# Mutating an antibody Fv against a DUF4387 domain-containing protein

The antibody covered a surface of helices and loops on its target, a DUF4387 domain-containing protein. Leucine, phenylalanine and proline side chains lay there among acidic residues and a terminal arginine.

Target sequence: MRLEDLCAVCRSKNAGPFLITLDMIFKDPAAYGVVAAGRLITRELVADRYRIPPDDVVAIEYIDGLNAVKASYKRRVPAGSPGDPDCYGMNQEAPLLDISFPAELFNR

Starting Fv: VH: EVQLVESGGGLVQPGGSLRLSCATSGFTFSDYWMSWVRQAPGKGLVWIGEVSKSGGFINYTPSLKDQFTISRDNAKNTLYLQMNSLRAEDTAVYYCTRGLERLPYAGFRQFKYWGQGTLVTVSS VL: DIQMTQSPSSLSASVGDRVTITCRASQDVSFFLNWYQQKPGKAPKLLIYYADNLQSGVPSRFSGSGSGTDFTFTISSLQPEDIATYYCQQSLRIPITFGQGTKLEIK

Modelled complex:
């Protein structure tokens, strides 16, 4: 089960000059229920996909009322600096979209 | 074929040190987190700890943290366990293990692959 | 730390009997519970993962159930080759912990 196929919205944006926020809004409340009950999105998973230290993943938040997971991590290059390829923090979601969970997690 | 082969076990005096190795083959070693588990004779299984793909992130059972150090050499496809200040209660078979899954989502620690184990005996 | 408690610690049963082993977690582990078989002198073998999923190549007489804190492992019809010690293991929280084991013997 690809994360991309489970989400209605998966996007990134700046949260100030030093943070990126990833918003994962799930299509199906039942799929969100599995992800949230298991806490499937971990600091280690985000750190693995973004090739950053786990301590740079500053928050992972499960928002039951919105069927959403929010993950925040430290930017390598401050927003709007000369080395910034994406000054608005858009298009940072791609490493998460390739995550594929074992299908048996969703056959509960 | 996934293979895990532990070595370096043997007889050691109390207070001594020993380094265990786990040689791996049949899979891309650098894609997987690795773990050490031990079993004292006639006793249950005790998870010692784990190391991330790159070796940069390491978790231990807290009571063992000061005594054991886990490391890996991805160029040699080898996992290591450094054991210090050994006591009689550290006498056990030591296993290296690899999980079924390579992505560290919650619950990814299903230990599908085990070595044959190496015996460490701590005796005066 | 999550303590895993198995019941019984040992049992004897006859070939063909239904065997049930329970595992209780001290905290909620959802469905992140695995079962292992260990024969004397051998490494543990993963039988069941995510509480109820049978590992490839494991006979269908083995099954698991439960979620949260209470889990059950069942052998529907005991065979002579099932003599072993069985362990549960939670995979949700660090440190990873195993039950104390259940030694199964044939009468």
């Amino acid at each position: 089960m690809r994360l991309e196929d489970l989400c209605a919205v998966c996007r990134s944006k700046n949260a100030g000059p030093f943070l990126i926020t990833l918003d994962m809004i799930f299509k199906d409340p039942a799929a969100y229920g599995v992800v949230a009950a298991g806490r499937l999105i971990t600091r280690e998973l985000v750190a693995d996909r973004y090739r950053i230290p786990p301590d740079d993943v500053v928050a992972i938040e499960y928002i039951d009322g919105l069927n959403a997971v929010k993950a925040s991590y430290k930017r390598r290059v401050p927003a709007g600096s000369p080395g910034d390829p994406d000054c608005y923090g858009m298009n940072q979601e791609a490493p998460l979209l390739d995550i594929s969970f074992p299908a048996e997690l969703f056959n509960r | 074929e996934v293979q895990l082969v532990e070595s370096g076990g043997g007889l050691v005096q109390p207070g001594g040190s020993l380094r265990l190795s786990c040689a791996t083959s049949g899979f891309t070693f650098s894609d997987y987190w690795m773990s050490w588990v031990r079993q004292a004779p006639g006793k249950g299984l005790v998870w010692i700890g784990e190391v991330s793909k790159s070796g940069g992130f390491i978790n231990y059972t807290p009571s063992l943290k000061d005594q054991f150090t886990i490391s890996r050499d991805n160029a040699k496809n080898t996992l290591y366990l450094q054991m210090n200040s050994l006591r009689a209660e550290d006498t056990a078979v030591y296993y290296c293990t690899r999980g079924l899954e390579r992505l560290p989502y919650a619950g990814f620690r299903q230990f599908k692959y085990w070595g044959q184990g190496t015996l460490v005996t701590v005796s005066s | 730390d999550i303590q895993m408690t198995q019941s019984p610690s040992s049992l004897s049963a006859s070939v063909g009997d239904r065997v049930t082993i329970t595992c209780r977690a001290s905290q909620d582990v959802s469905f992140f519970l695995n079962w292992y078989q260990q024969k004397p002198g051998k490494a543990p073998k993963l039988l069941i993962y995510y509480a109820d999923n049978l590992q490839s190549g494991v006979p269908s007489r083995f099954s698991g159930s439960g979620s949260g804190t209470d889990f059950t492992f069942t052998i529907s019809s005991l065979q002579p080759e099932d003599i072993a010690t069985y362990y549960c293991q939670q995979s949700l929280r660090i440190p990873i912990t195993f039950g104390q084991g259940t030694k199964l013997e044939i009468k």

All structures and binding effects described here came from computation, not experiment. Antibody residues are marked HC (heavy chain) or LC (light chain), and unmarked residues belong to the target. Numbering is sequential along each chain.

## Arginine in place of HC Lys53, methionine in place of HC Leu103, asparagine in place of HC Tyr105

In prediction, this variant looked like a far worse binder than the starting Fv. Originally, HC Lys53 formed a salt bridge with Asp48, HC Leu103 lay against Leu45, and HC Tyr105 covered Phe101 and Pro102. The variant could not be placed reliably, and no single mutation could be blamed.

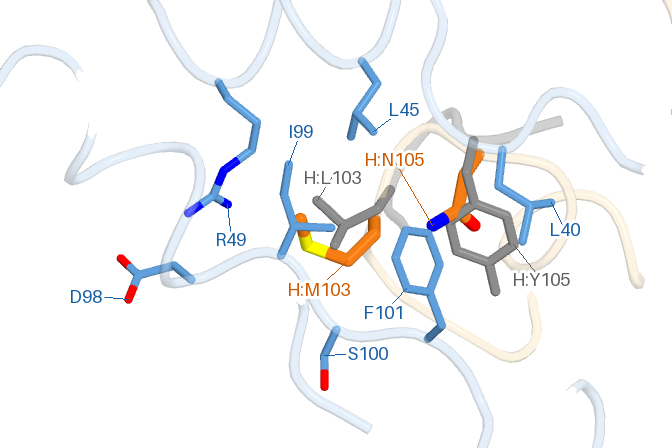
Asparagine in place of HC Tyr105 and methionine in place of HC Leu103, with old side chains gray, new ones orange, and target residues including Leu45 and Phe101 blue. Throughout, dashed lines are the polar contacts of just the one model drawn; the description keeps to bonds found in a majority of the models.

## Valine in place of HC Pro104, phenylalanine in place of LC Tyr49, tryptophan in place of LC Asp52

These mutations were predicted to be a major setback. HC Pro104 had rested on Glu44, Leu45 and Asp48, its backbone hydrogen-bonded to Thr42. LC Tyr49 had hydrogen-bonded to Glu104, and LC Asp52 had paired with Arg108. No dependable pose emerged, but losing the proline ring, the hydroxyl or the charge could each have mattered.

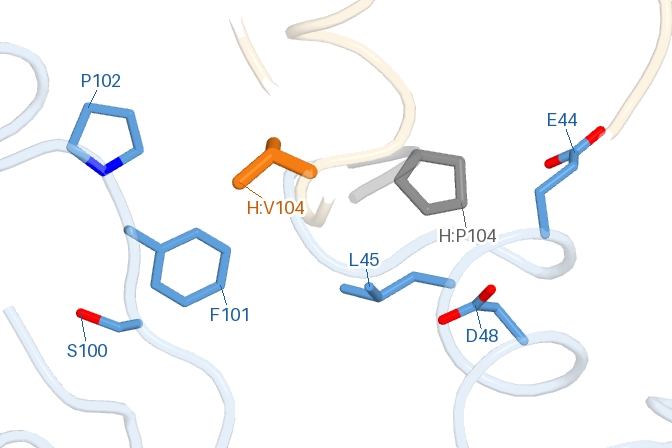
Valine in place of HC Pro104, laid onto the earlier pose beside Glu44, Leu45 and Asp48.

## Serine in place of HC Pro104

What serine alone did to predicted binding was weaken it, leaving the pose uncertain. Proline restricts the backbone and offers a compact nonpolar ring, so serine may have both loosened CDR-H3 and reduced its packing against Glu44, Leu45 and Asp48.

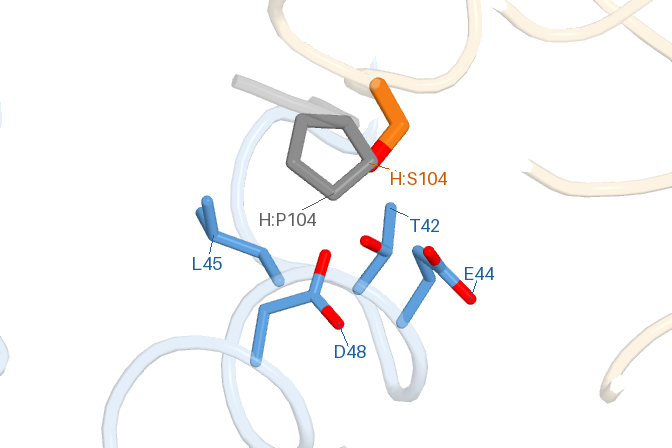
Serine in place of HC Pro104, with Thr42, Glu44, Leu45 and Asp48.

## Asparagine in place of HC Ala106

Asparagine at this CDR-H3 position badly hurt modelled binding. The alanine methyl group had sat against Leu40. A larger, polar amide probably suited that hydrophobic contact poorly, although there was no trustworthy structure to confirm it.

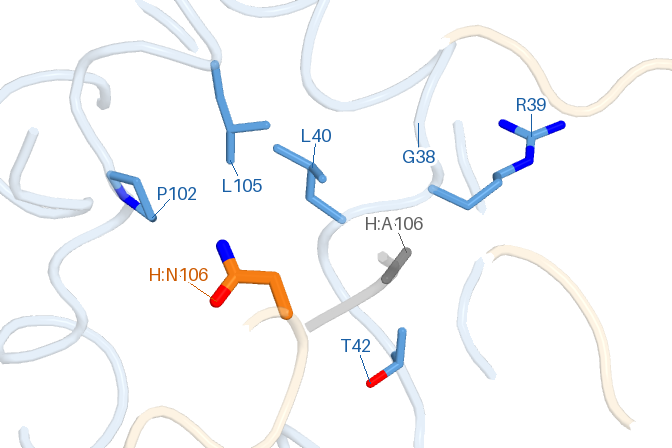
Asparagine in place of HC Ala106, laid onto the earlier pose near Gly38, Arg39 and Leu40.

## Aspartate in place of HC Trp33, valine in place of LC Ala51

The model indicated that this pair greatly weakened the interface. HC Trp33 had packed against Glu44, whereas LC Ala51 had no persistent contact. Placing one carboxylate near another may have caused repulsion, but the pose was unresolved and the valine could also have contributed.

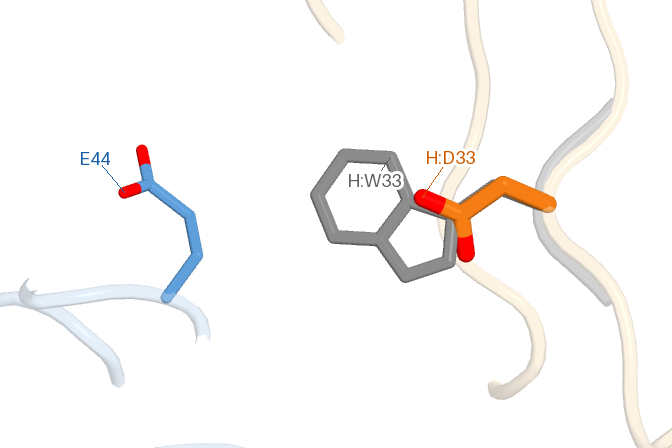
Aspartate in place of HC Trp33, laid onto the earlier pose beside Glu44.

## Tyrosine in place of HC Trp33

The computed verdict on tyrosine was that it stabilized binding, and this design became the running best. Where tryptophan had pressed against Glu44 from CDR-H1, tyrosine only grazed Glu44 and Asp48. A smaller, uncharged aromatic may have fitted this acidic edge more easily, but the contacts did not explain the gain.

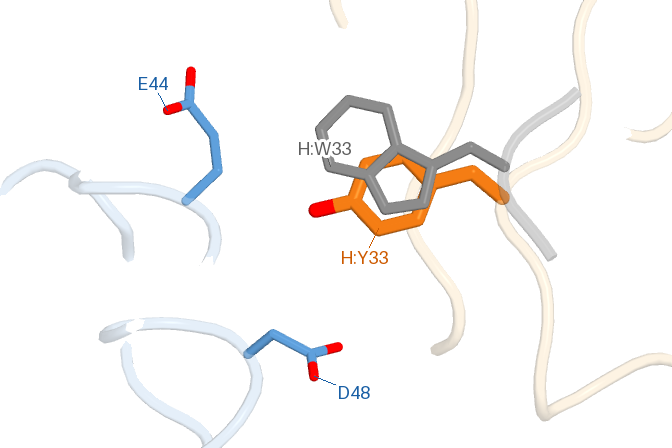
Tyrosine in place of HC Trp33, with Glu44 and Asp48.

## Alanine in place of HC Gly107, tyrosine in place of HC Phe111, tyrosine in place of LC Asn53

This variant looked like a worse binder than the running best in the model. LC Tyr53 kept the asparagine's contact with Glu104, reached Arg108, and hydrogen-bonded to the backbone of Glu104 and Asn107. HC Ala107 brushed Gly38 and Leu40, while HC Tyr111 made no lasting contact. However, the pose shifted and HC Pro104 lost its hold on Thr42 and Glu44, perhaps outweighing the local gains.

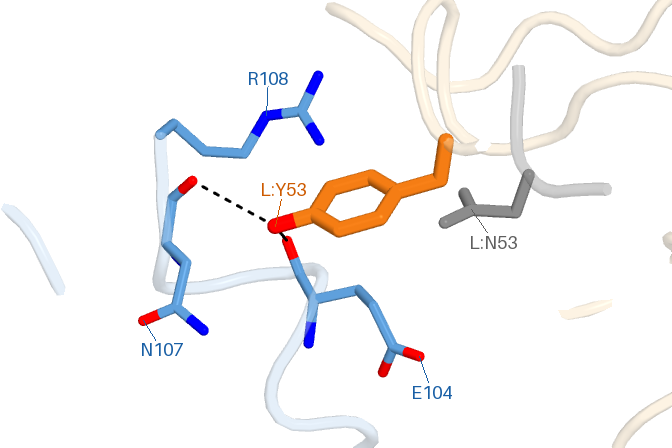
Tyrosine in place of LC Asn53, with Glu104, Asn107 and Arg108.

## Tryptophan in place of HC Tyr33, proline in place of HC Lys53, serine in place of HC Tyr105

This combination was a predicted setback. The restored tryptophan met Glu44 again, but proline could not keep the lysine's salt bridge to Asp48. Serine gave up the tyrosine's packing on Phe101 and Pro102 for a faint touch on Thr42. The pose also moved, leaving several plausible causes.

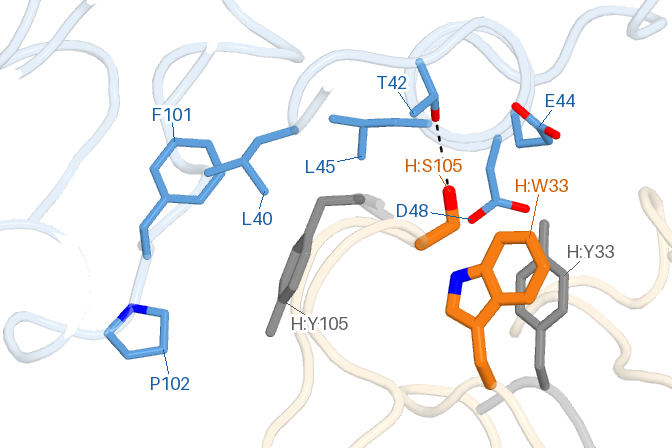
Serine in place of HC Tyr105 and tryptophan in place of HC Tyr33, with Thr42, Glu44, Phe101 and Pro102.

## Serine in place of HC Tyr105

The effect of this serine alone was to weaken computed binding. It left Phe101 and Pro102 and merely skimmed Gly38, Arg39, Leu40 and Thr42. Neighboring CDR-H3 residues took up some of the vacated surface, but HC Ala106 lost a backbone hydrogen bond with Leu40. In this setting, serine apparently offered too little to replace the ring.

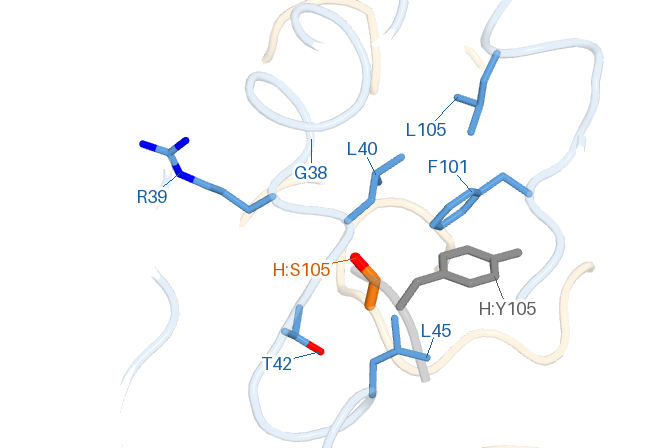
Serine in place of HC Tyr105, with Gly38, Arg39, Leu40, Thr42 and Phe101.

## Lysine in place of HC Leu100, tyrosine in place of LC Asn53

This pair helped predicted binding, and both mutations were carried forward. HC position 100 had no steady contact before or after. LC Tyr53 again retained packing on Glu104 and added hydrogen bonds to the backbone of Glu104 and Asn107. Its longer reach was the visible explanation, though an indirect effect of the lysine remained possible.

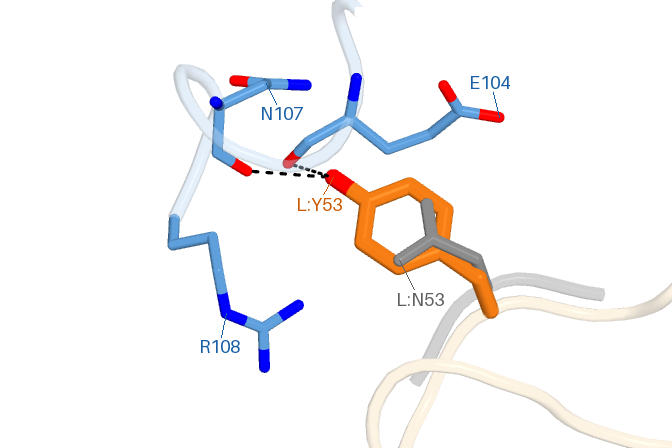
Tyrosine in place of LC Asn53, beside Glu104, Asn107 and Arg108.

## Serine in place of HC Lys53, asparagine in place of HC Arg102, alanine in place of HC Gly107

According to the model, these mutations weakened the interface. Serine removed a positive charge near Arg49, but also the salt bridge to Asp48. HC position 102 still made no stable contact, and the alanine only brushed Leu40. The missing charge pair may have mattered, as may the retreat of HC Pro104 from Thr42, Glu44 and Asp48.

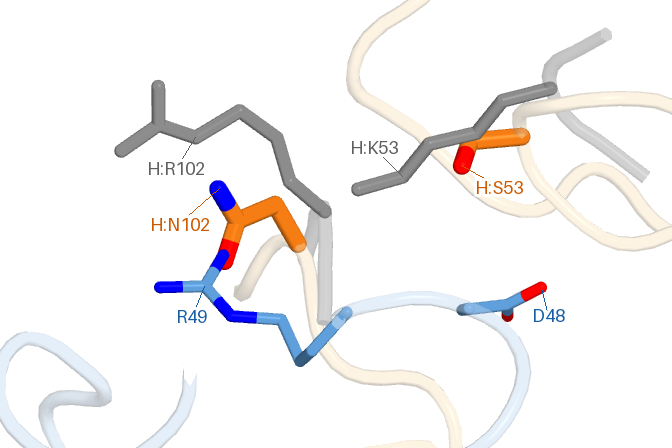
Serine in place of HC Lys53 and asparagine in place of HC Arg102, with Asp48 and Arg49.

## Threonine in place of HC Glu101

The computed verdict on threonine was that it strongly destabilized binding. Both side chains scarcely reached Pro102, so direct contacts did not explain the size of the loss. Elsewhere, the backbone hydrogen bond between HC Ala106 and Leu40 disappeared, suggesting a change in the shape of CDR-H3.

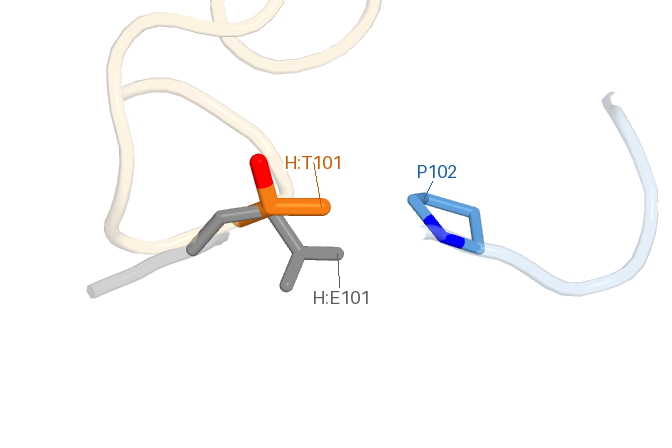
Threonine in place of HC Glu101, with Pro102.

## Proline in place of HC Gly99, serine in place of HC Tyr105, methionine in place of LC Leu92

In prediction, this variant looked like a better binder than the running best, and it took over that role. The pose shifted, and HC Ser105 now hydrogen-bonded to the backbone of Gly38 and Arg39 while resting on Leu40. HC Leu103 and HC Glu101 covered the tyrosine's former partners, Phe101 and Pro102, although HC Pro104 lost its bond to Thr42. LC Met92 reached Ala37, which the leucine had not held.

HC Pro99, like the glycine, made no steady contact but may have stiffened the loop. Since serine alone had fared worse, its value probably depended on the surrounding mutations.

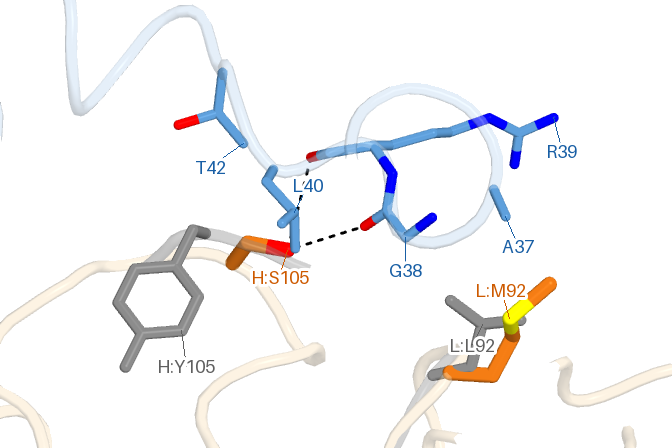
Serine in place of HC Tyr105 and methionine in place of LC Leu92, with the old binder laid onto the new pose near Ala37, Gly38, Arg39 and Leu40.

## Alanine in place of HC Gly107

Alanine alone was a predicted improvement and was kept. Glycine had grazed Leu40, and alanine lightly touched Gly38 as well, while LC Phe32 lost its packing on Leu40. These small changes explained little, so the benefit may have come from a less flexible backbone. The same mutation had appeared in two poorer designs, where its companions or the different background could have masked it.

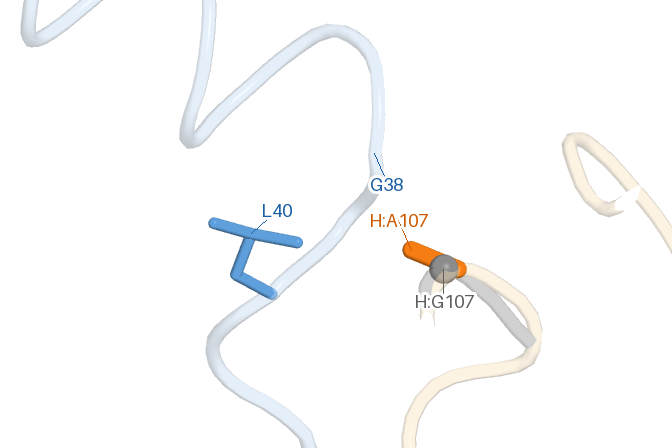
Alanine in place of HC Gly107, with Gly38 and Leu40.

## Histidine in place of HC Phe108, serine in place of LC Tyr53

What this pair did to modelled binding was weaken it. HC Phe108 had nestled among Leu40, Phe101, Pro102 and Leu105, which the more polar histidine only skimmed. The short serine lost the tyrosine's hydrogen bond to Asn107 and most of its packing on Glu104 and Arg108. Either loss could have accounted for the result.

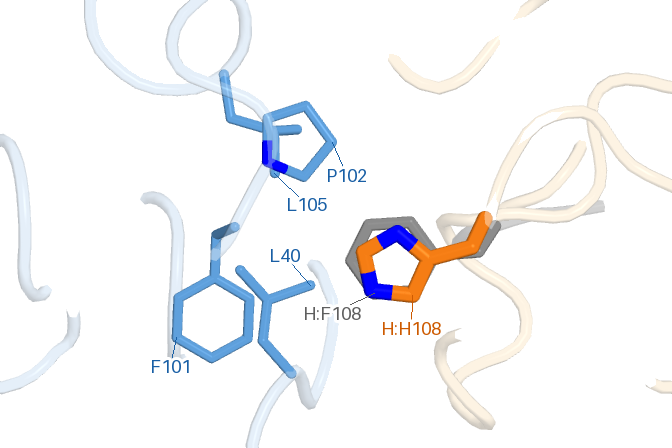
Histidine in place of HC Phe108, with Leu40, Phe101, Pro102 and Leu105.

## Tryptophan in place of HC Glu101, tyrosine in place of HC Ser105

These aromatic replacements left predicted binding about the same and were not kept. Tryptophan lay against Pro102, as glutamate had. Tyrosine traded the serine's hydrogen bonds and Leu40 contact for packing on Arg39 and Thr42. The mutations may each have been neutral, or they may have offset one another.

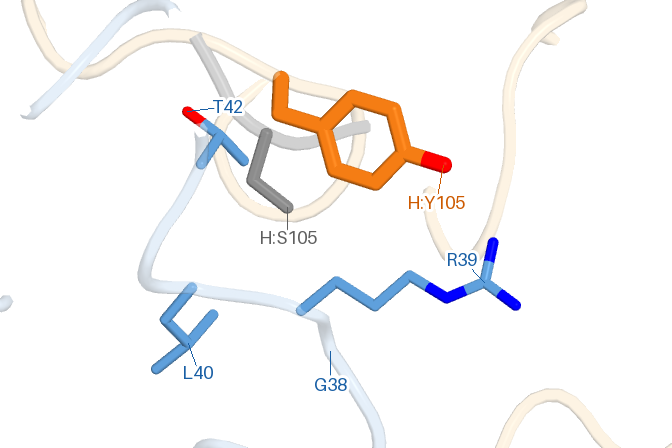
Tyrosine in place of HC Ser105, with Gly38, Arg39, Leu40 and Thr42.

## Valine in place of HC Glu101, glutamine in place of HC Phe108

The model indicated that this pair weakened the interface. Valine loosened the contact with Pro102, while glutamine kept only Pro102 among the phenylalanine's partners. HC Ser105 also lost its hydrogen bonds to Gly38 and Arg39. Poorer hydrophobic packing was a plausible cause, though valine, branched near the backbone like threonine, may also have disturbed the loop.

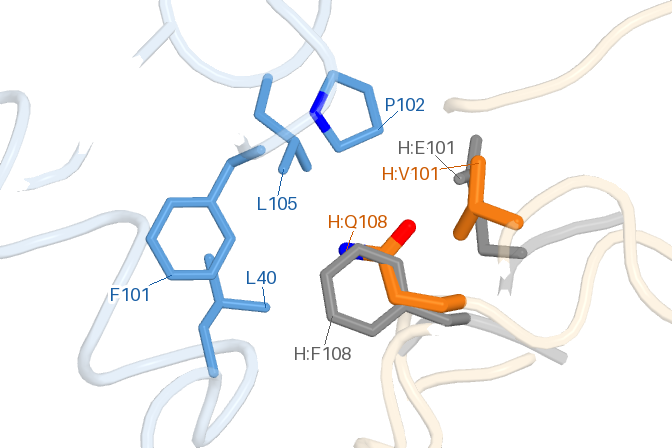
Glutamine in place of HC Phe108 and valine in place of HC Glu101, with Leu40, Phe101, Pro102 and Leu105.

## The final design and the target's preferences

The best design overall arose when alanine alone was put in place of HC Gly107. It also carried HC Tyr33, HC Pro99, HC Lys100, HC Ser105, LC Tyr53 and LC Met92. It was predicted to bind far better than the starting Fv, with a confidently modelled interface.

Final Fv: VH: EVQLVESGGGLVQPGGSLRLSCATSGFTFSDYYMSWVRQAPGKGLVWIGEVSKSGGFINYTPSLKDQFTISRDNAKNTLYLQMNSLRAEDTAVYYCTRPKERLPSAAFRQFKYWGQGTLVTVSS VL: DIQMTQSPSSLSASVGDRVTITCRASQDVSFFLNWYQQKPGKAPKLLIYYADYLQSGVPSRFSGSGSGTDFTFTISSLQPEDIATYYCQQSMRIPITFGQGTKLEIK

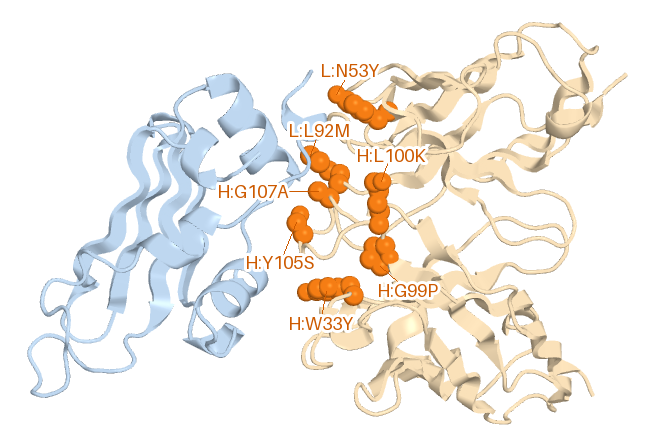
The final complex, with the target pale blue, the binder pale orange, and side chains that differ from the start as orange spheres.

The predictions favored nonpolar CDR-H3 side chains over the target's hydrophobic residues: HC Phe108 among Leu40, Phe101, Pro102 and Leu105, HC Leu103 on Phe101, and HC Pro104 against Leu45 and neighboring Glu44. They also favored alanines at HC positions 106 and 107 and tyrosine at HC position 33. HC Ser105 suited the backbone of Gly38 and Arg39, but only in the company of other mutations.

Around this core, the favored design paired HC Lys53 with Asp48 and LC Asp52 with Arg108. Aromatic rings at LC positions 31, 32, 49, 50 and 53 covered Glu104, Leu105, Arg108 and their surroundings, while LC Met92 met Ala37.

The clearest mutations to avoid, each unfavorable alone in the predictions, were threonine in place of HC Glu101, serine in place of HC Pro104 and asparagine in place of HC Ala106. Combined mutations argued less firmly against breaking the salt bridges, placing an acid near Glu44, or putting a polar side chain in place of HC Phe108.